# Nanobody variants against a Hyphomicrobiales cupin domain-containing protein

The target is a cupin domain-containing protein from Hyphomicrobiales.

Target sequence: MSDRKTVEEQIMLMKKIEESRADTLWFGNTAVSILVSSADSADGVAIIEHHVPYGDGPPLHIHHSEDEIFYAISGEVLLEVAGVSRTLRAGDCVNAPKGVPHRFRVVSPEGARWLTVTRGADFETMVRTVSRVPTHAGLPTAAAPTPEMIEALTAACARNQIDIVGPPLMG

Starting nanobody, numbered sequentially rather than by an antibody scheme: QLQLVESGGGLVQAGGSLRLSCTASGSALAMGWFRQGPGKEREFVAYITVIGGNTYYADSVKGRFTISRDNAKNTLYLQMNSLKSEDTAVYYCAAMGFFSALSMVWGKGTRVTVSS

Folding the sequences together gives this model.
Amino acid sequence: MSDRKTVEEQIMLMKKIEESRADTLWFGNTAVSILVSSADSADGVAIIEHHVPYGDGPPLHIHHSEDEIFYAISGEVLLEVAGVSRTLRAGDCVNAPKGVPHRFRVVSPEGARWLTVTRGADFETMVRTVSRVPTHAGLPTAAAPTPEMIEALTAACARNQIDIVGPPLMG
Amino acid sequence: QLQLVESGGGLVQAGGSLRLSCTASGSALAMGWFRQGPGKEREFVAYITVIGGNTYYADSVKGRFTISRDNAKNTLYLQMNSLKSEDTAVYYCAAMGFFSALSMVWGKGTRVTVSS
């Protein structure tokens, strides 16, 4: 019966959506998964997995309270720390120290994945505050940010000791 | 969708001054100026955050160029003083809509020519 088949398909879709929502958030054009929350780590460590499309990356910014350690999983990421650039590939690990400006850009056409490791709640809180719940698996559908999203990001950065201090890397 | 319209380009003699303007149709996290000279890649000139008004300059223009914003008019300015022939370029207004390079929006550019 086609009705039974349709119900089963809907149940599987709902489970897929729930699993995606439980594990993944959409942060701008990226997908992030909070693997270890600073609230659940006795030492306050957070581990976030990032899936970032080709050509994307943040503006030049400073985390004043937290080192941000990058551990590359796949793809290629051009990372600039204190004006010095290197390309990260699978297995590479680099620290962007607190107080030091950094930015990056995904230079692999397939996109890139990496972990960030921080100690403290600031970066995780900013990400959680401005992210949205996925409606499908994978990367978000491209959408222009609303004025409300821009205001929320600005406030979240300010509350979480993150300063935007320059433009993103240009391709 | 965010739109950017530049104006104020033109021909100016070395040592002269020029003021560029860029009007935005919507909100942005930050705005800036980039330029592309003949046979060169597009390069950063100056950047300003919309909230806080923090400014950043390329070394090549520091002390000569001033970026500013009129929040009420949603308009970005670049005051260019002590112009040199190497400042000849098409100047592009840019706005960053979110914490993302892919959220960058570009104007069509305005040409500045500095003659000796």
């Amino acid at each position: 019966m086609s009705d039974r088949k349709t119900v089963e398909e809907q149940i599987m879709l709902m489970k897929k959506i729930e699993e995606s929502r439980a594990d993944t958030l959409w942060f701008g054009n990226t997908a992030v998964s909070i693997l270890v929350s600073s609230a659940d780590s006795a030492d306050g460590v957070a581990i976030i997995e990032h899936h970032v499309p080709y050509g994307d990356g943040p503006p030049l910014h400073i985390h004043h309270s937290e080192d941000e350690i990058f551990y590359a999983i796949s793809g290629e990421v051009l990372l600039e720390v204190a004006g010095v650039s290197r390309t990260l590939r699978a297995g590479d690990c680099v620290n962007a120290p607190k107080g030091v400006p950094h930015r990056f850009r995904v230079v692999s056409p397939e996109g890139a994945r990496w972990l960030t490791v921080t100690r403290g709640a600031d970066f995780e809180t900013m990400v959680r505050t401005v992210s949205r719940v996925p409606t499908h698996a994978g990367l978000p559908t491209a959408a222009a940010p609303t004025p409300e999203m821009i205001e929320a990001l600005t406030a979240a950065c300010a509350r979480n000791q993150i300063d935007i201090v320059g433009p993103p890397l240009m391709g | 969708q965010l739109q950017l319209v530049e104006s104020g380009g033109g021909l100016v003699q070395a040592g002269g001054s020029l003021r560029l303007s860029c009007t935005a149709s919507g909100s942005a996290l930050a705005m800036g100026w980039f330029r592309q000279g003949p046979g060169k890649e597009r390069e950063f000139v100056a950047y300003i955050t919309v909230i806080g008004g923090n400014t950043y300059y390329a070394d090549s223009v520091k002390g000569r160029f001033t970026i500013s914003r009129d929040n009420a008019k949603n308009t970005l300015y670049l005051q260019m003083n002590s112009l040199k022939s190497e400042d000849t370029a098409v100047y592009y207004c840019a706005a960053m809509g979110f914490f993302s390079a892919l959220s960058m929006v570009w104007g069509k550019g305005t040409r500045v020519t500095v003659s000796s």

All structures and binding effects here are computed, not measured, and may be mistaken.

## Step 1: M104T

Binder M104 rests against target loop residue P168. M104T is a predicted loss for binding and is dropped. Threonine makes no stable contact, probably because it lacks methionine's reach, and binder S27 loses target P147.

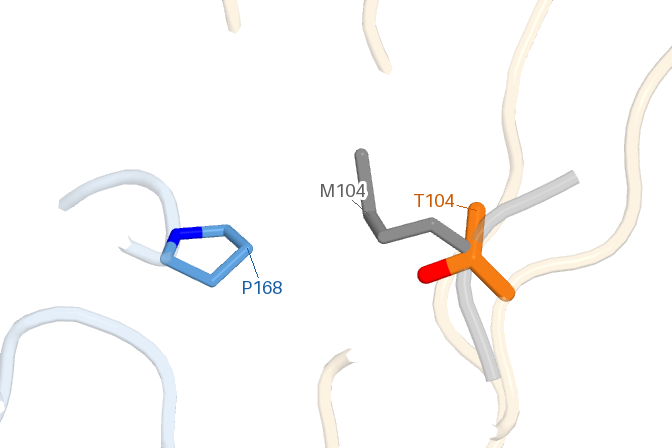
M104T beside target P168, with the old side chain gray, the new one orange and target residues blue. These views use one predicted model apiece and draw its polar contacts as dashes; the text follows the consensus of the predictions, so the two can differ.

## Step 2: Y47N

Binder Y47 lies against target strand residues G166 and P167. For Y47N, the computed binding verdict is strongly unfavorable, so tyrosine stays. Asparagine keeps only P167, suggesting that a small polar amide cannot cover this strand as an aromatic ring does.

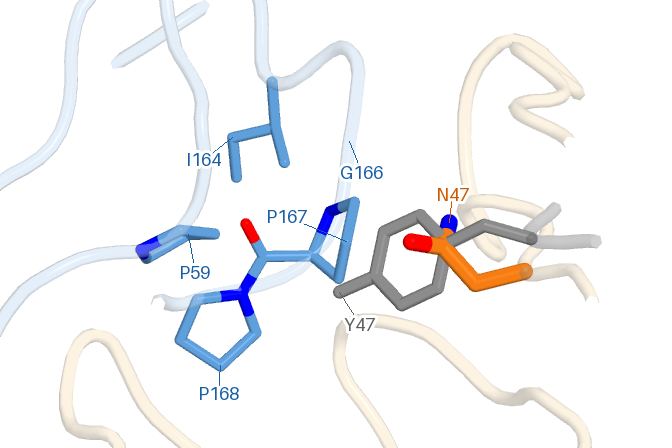
Y47N near target I164, G166 and P167.

## Step 3: Y47A

Y47A trims the same ring, which covers target G166 and P167, to a methyl group. The predicted call is much weaker binding than the working design's, and the swap is discarded. No reliable placement of the binder emerges, but both replacements point to a need for the ring's broad surface.

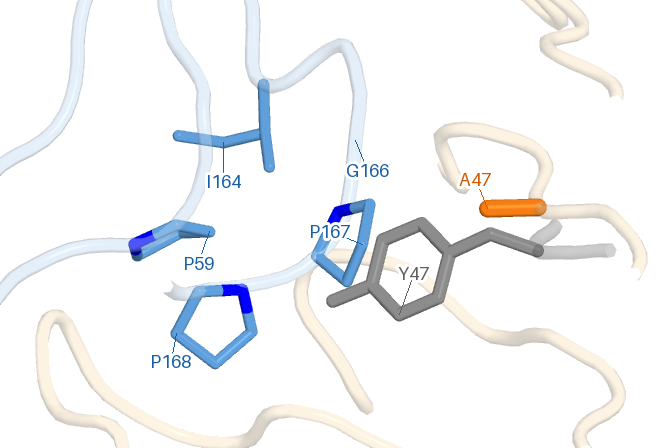
Y47A with target P59, G166 and P167.

## Step 4: F98Y

Binder F98 contacts target loop residues G28 and P145 and helix residues M149 and L153. With F98Y, modelled engagement of the target intensifies, and this variant becomes the working design. Tyrosine keeps those partners and adds target I150, so its extra reach probably extends the fit along the helix while preserving the ring's packing.

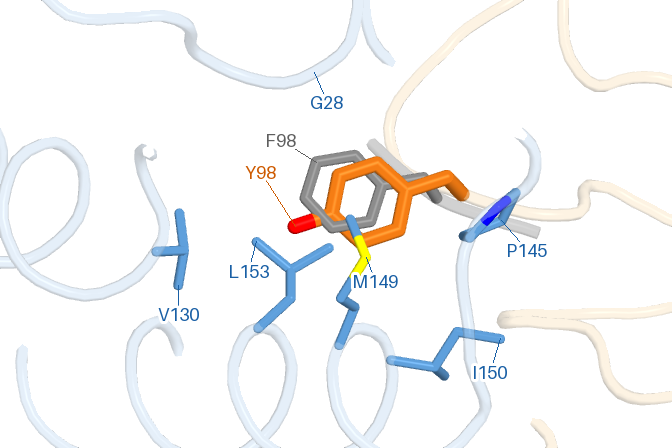
F98Y among target G28, P145, M149, I150 and L153.

## Step 5: F99W

Binder F99 sits in a largely nonpolar pocket formed by target F27, P58, P59, H61, L153 and I164. F99W is a predicted gain for binding and is carried forward. Tryptophan retains these contacts and also reaches target C157 and I162, suggesting that its larger ring system fills the pocket more completely.

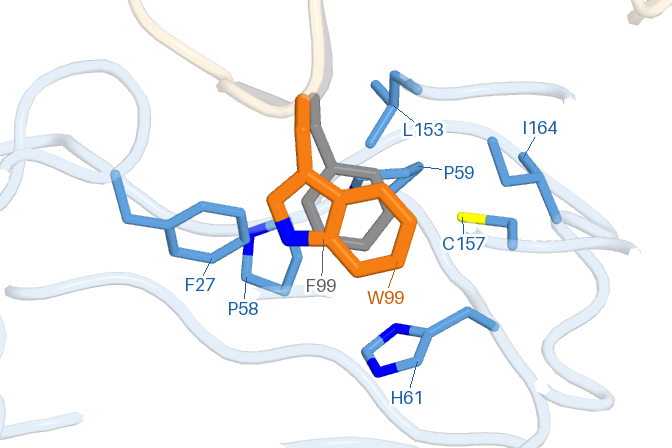
F99W among target F27, P58, P59, H61, L153, C157 and I164.

## Step 6: M96K

Binder M96 touches target loop prolines P59 and P168. Looking at M96K, the expected binding verdict is strongly unfavorable, and methionine is retained. The complex cannot be modelled with confidence, so lysine's contacts are unknown. One plausible cost is burying a charge against nonpolar proline rings.

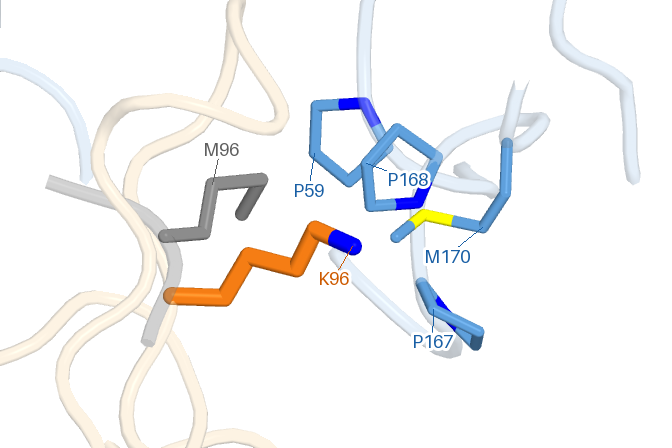
M96K near target P59, P167, P168 and M170.

## Step 7: G97F

Binder G97 only grazes target P145 and I150. For G97F, the computed call is greatly weakened binding relative to the working design, so glycine stays. Phenylalanine settles against P145, while binder W99 gains target M126 and binder S27 loses target P147. These contacts do not explain so large a drop; the binder loop may need glycine's small size or flexibility.

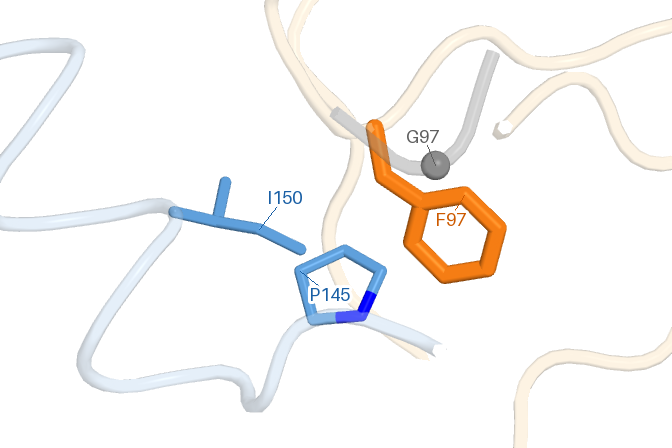
G97F beside target P145 and I150.

## Step 8: G52P+Y98G

Binder G52 has no stable partner, whereas Y98 contacts target G28, P145, M149, I150 and L153. Predicted engagement by the G52P+Y98G variant wanes, and neither swap is kept. Proline finds no lasting contact, glycine merely brushes P145 and L153, and binder L29 loses target I150. Removing the ring is the likely cause, although an effect of proline on the backbone cannot be separated from it.

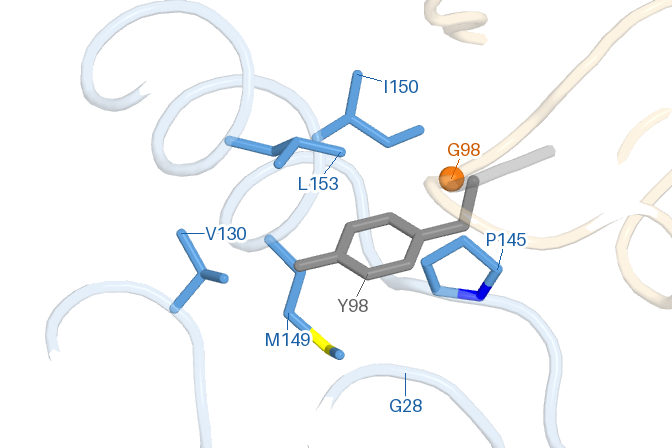
Y98G with target G28, P145, M149, I150 and L153.

## Step 9: W99S

Binder W99 fills the pocket lined by target F27, P58, P59, H61, L153, C157, I162 and I164. W99S is a large predicted loss for binding and is rejected. The variant has no dependable bound position. Small, polar serine presumably leaves the pocket unfilled, consistent with the preference for tryptophan over phenylalanine.

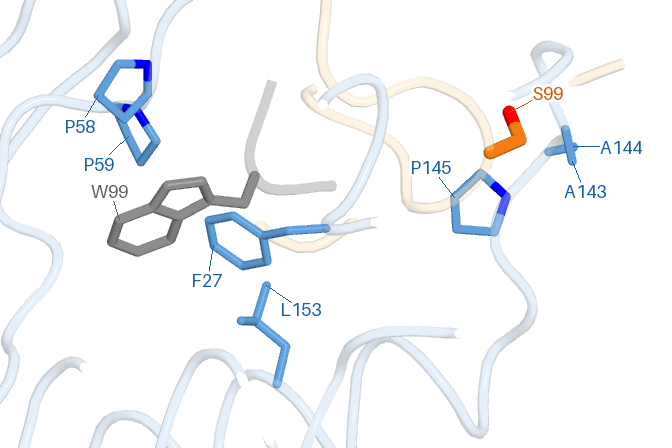
W99S laid onto the earlier design's pose, near target F27, P58, P59 and L153.

## Step 10: S27F

Binder S27 touches target helix residue P147. For S27F, the modelled binding verdict is about neutral, and the working design keeps serine. Phenylalanine holds P147 and adds target I150, while binder W99 and A101 gain target M126 and G57, respectively. The extra contacts bring no evident benefit, so this position may contribute little.

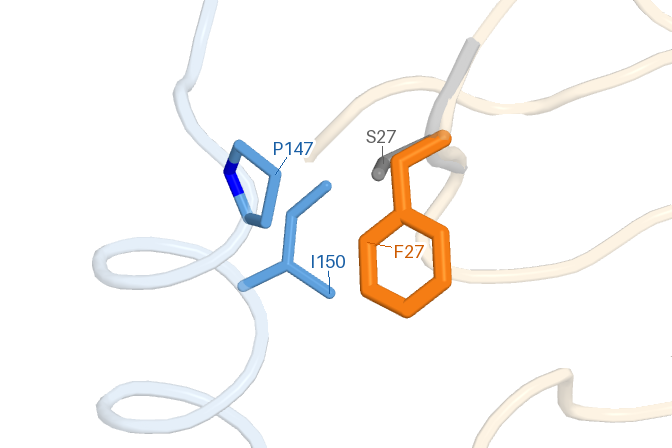
Binder S27F beside target P147 and I150.

## Step 11: S100L

Binder S100 hydrogen-bonds to target loop residues N29 and D56. The predicted call on S100L is far weaker binding than the working design's, and serine remains. Leucine lies against target T30 and D56 but forms neither bond. Nonpolar bulk appears to be a poor substitute for a hydroxyl that pairs with these polar residues.

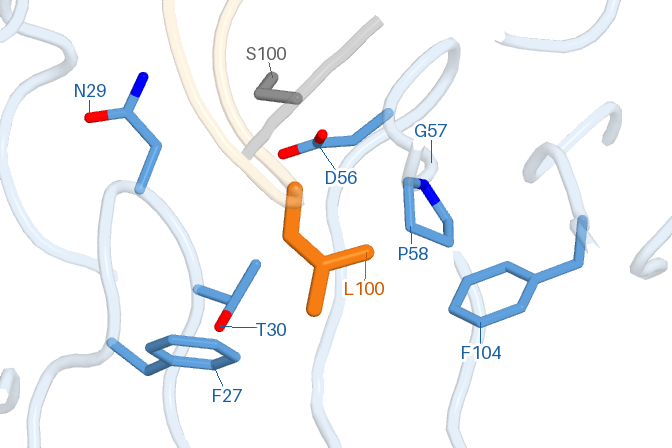
S100L near target N29, T30 and D56.

## Step 12: G52T+M104T

Binder G52 still lacks a stable partner, and M104 now contacts target P168 and M170. Computed engagement by the G52T+M104T variant intensifies, and both swaps enter the working design. Binder T52 skims target T154, T104 skims target P168, and binder I51 gains target I150.

Because M104T alone is unfavorable in step 1, G52T may supply the benefit, perhaps by settling its neighbor I51 against the target helix. However, the background has since changed and G52T is not tested alone, so neither swap can take the credit.

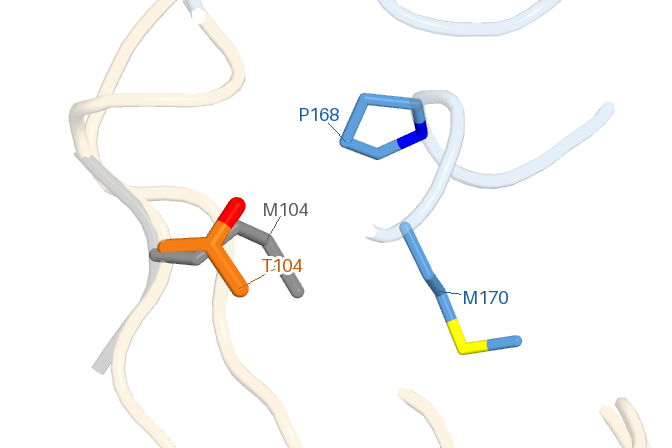
M104T beside target P168 and M170.

## Step 13: T49N

Binder T49 rests on target strand residue I164. T49N is a large expected loss for binding and is set aside. Asparagine scarcely reaches I164, binder L29 loses target L153, and binder I51 loses target I150 and E151. Threonine's branched, methyl-bearing side chain may both suit the isoleucine and support nearby packing on the helix.

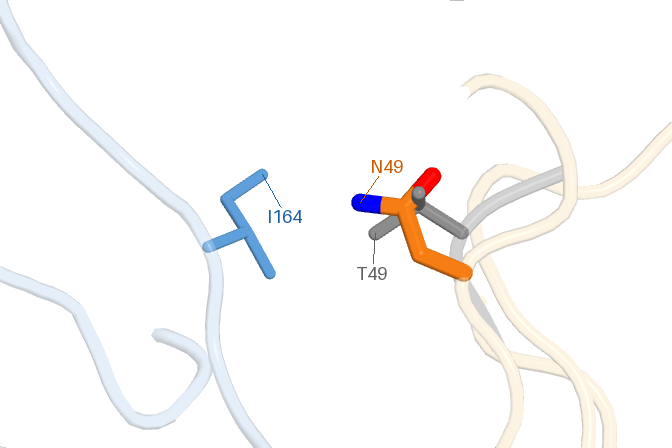
T49N beside target I164.

## Step 14: G97F

Binder G97 remains in faint contact with target P145 and I150 in the updated working design. Looking at G97F here, the predicted binding verdict is unfavorable, and the swap is not adopted. The ring again meets P145, and binder T104 gains target M170. The penalty is smaller than in step 7, but losses in both backgrounds suggest a constraint on space or backbone shape.

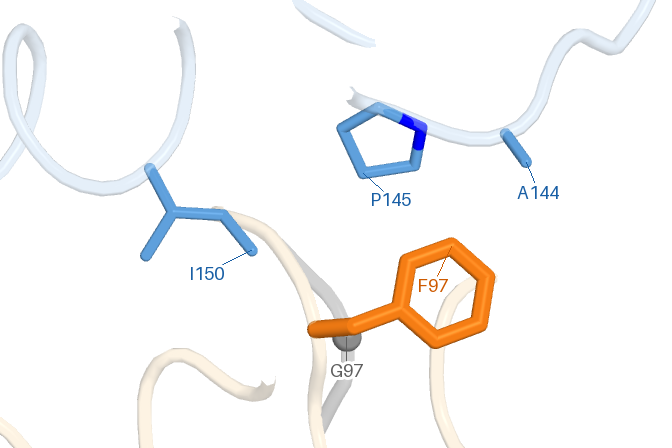
G97F near target A144, P145 and I150.

## Step 15: T49N+M96F

Binder T49 contacts target I164, and binder M96 contacts target P59 and P168. For T49N+M96F, the computed call is weakened binding relative to the working design, which stays as it is. Asparagine again only grazes I164, with the same helix contacts lost as in step 13. Phenylalanine keeps P168 and trades P59 for target P167, while binder Y56 gains target L60 and P167 and binder T104 gains target M170. The loss is milder than with T49N alone, so M96F may partly compensate, though it is untested by itself.

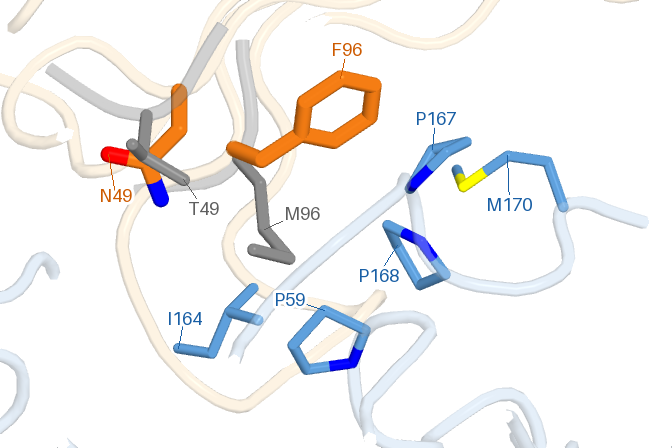
T49N+M96F with target P59, I164, P167, P168 and M170.

## Final design: G52T+F98Y+F99W+M104T

The best design overall is the one from step 12. It is predicted to bind far better than the starting nanobody, and its interface is modelled with confidence.

Final sequence: QLQLVESGGGLVQAGGSLRLSCTASGSALAMGWFRQGPGKEREFVAYITVITGNTYYADSVKGRFTISRDNAKNTLYLQMNSLKSEDTAVYYCAAMGYWSALSTVWGKGTRVTVSS

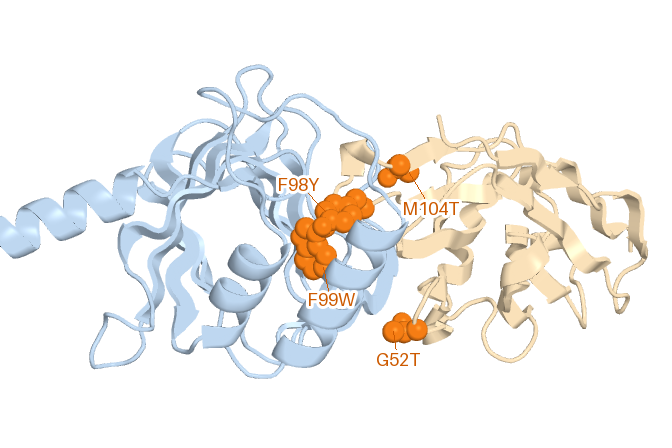
The whole final complex, with the target pale blue, the binder pale orange and side chains that differ from the start as orange spheres.

## What the target wants from a binder

The predictions favor broad aromatic packing at three binder positions: tryptophan at 99 in the pocket around target F27, P59 and L153, tyrosine at 98 against target P145 and the M149–L153 helix surface, and tyrosine at 47 over target G166 and P167.

They also favor methionine over lysine at binder 96, beside the target's prolines, and threonine over asparagine at 49, against target I164. Serine at 100 supplies hydrogen bonds to target N29 and D56, next to backbone bonds from binder A101 to target D56 and G57. Threonines at binder 52 and 104 are supported only as a pair.

The predictions argue against shrinking the aromatic anchors, placing a positive charge at 96, replacing the hydroxyl at 100 with nonpolar bulk, or putting a large ring in place of G97. Added bulk appears to help where it extends an existing aromatic fit, but new contacts alone, as at binder 27 and 97, do not ensure better predicted binding.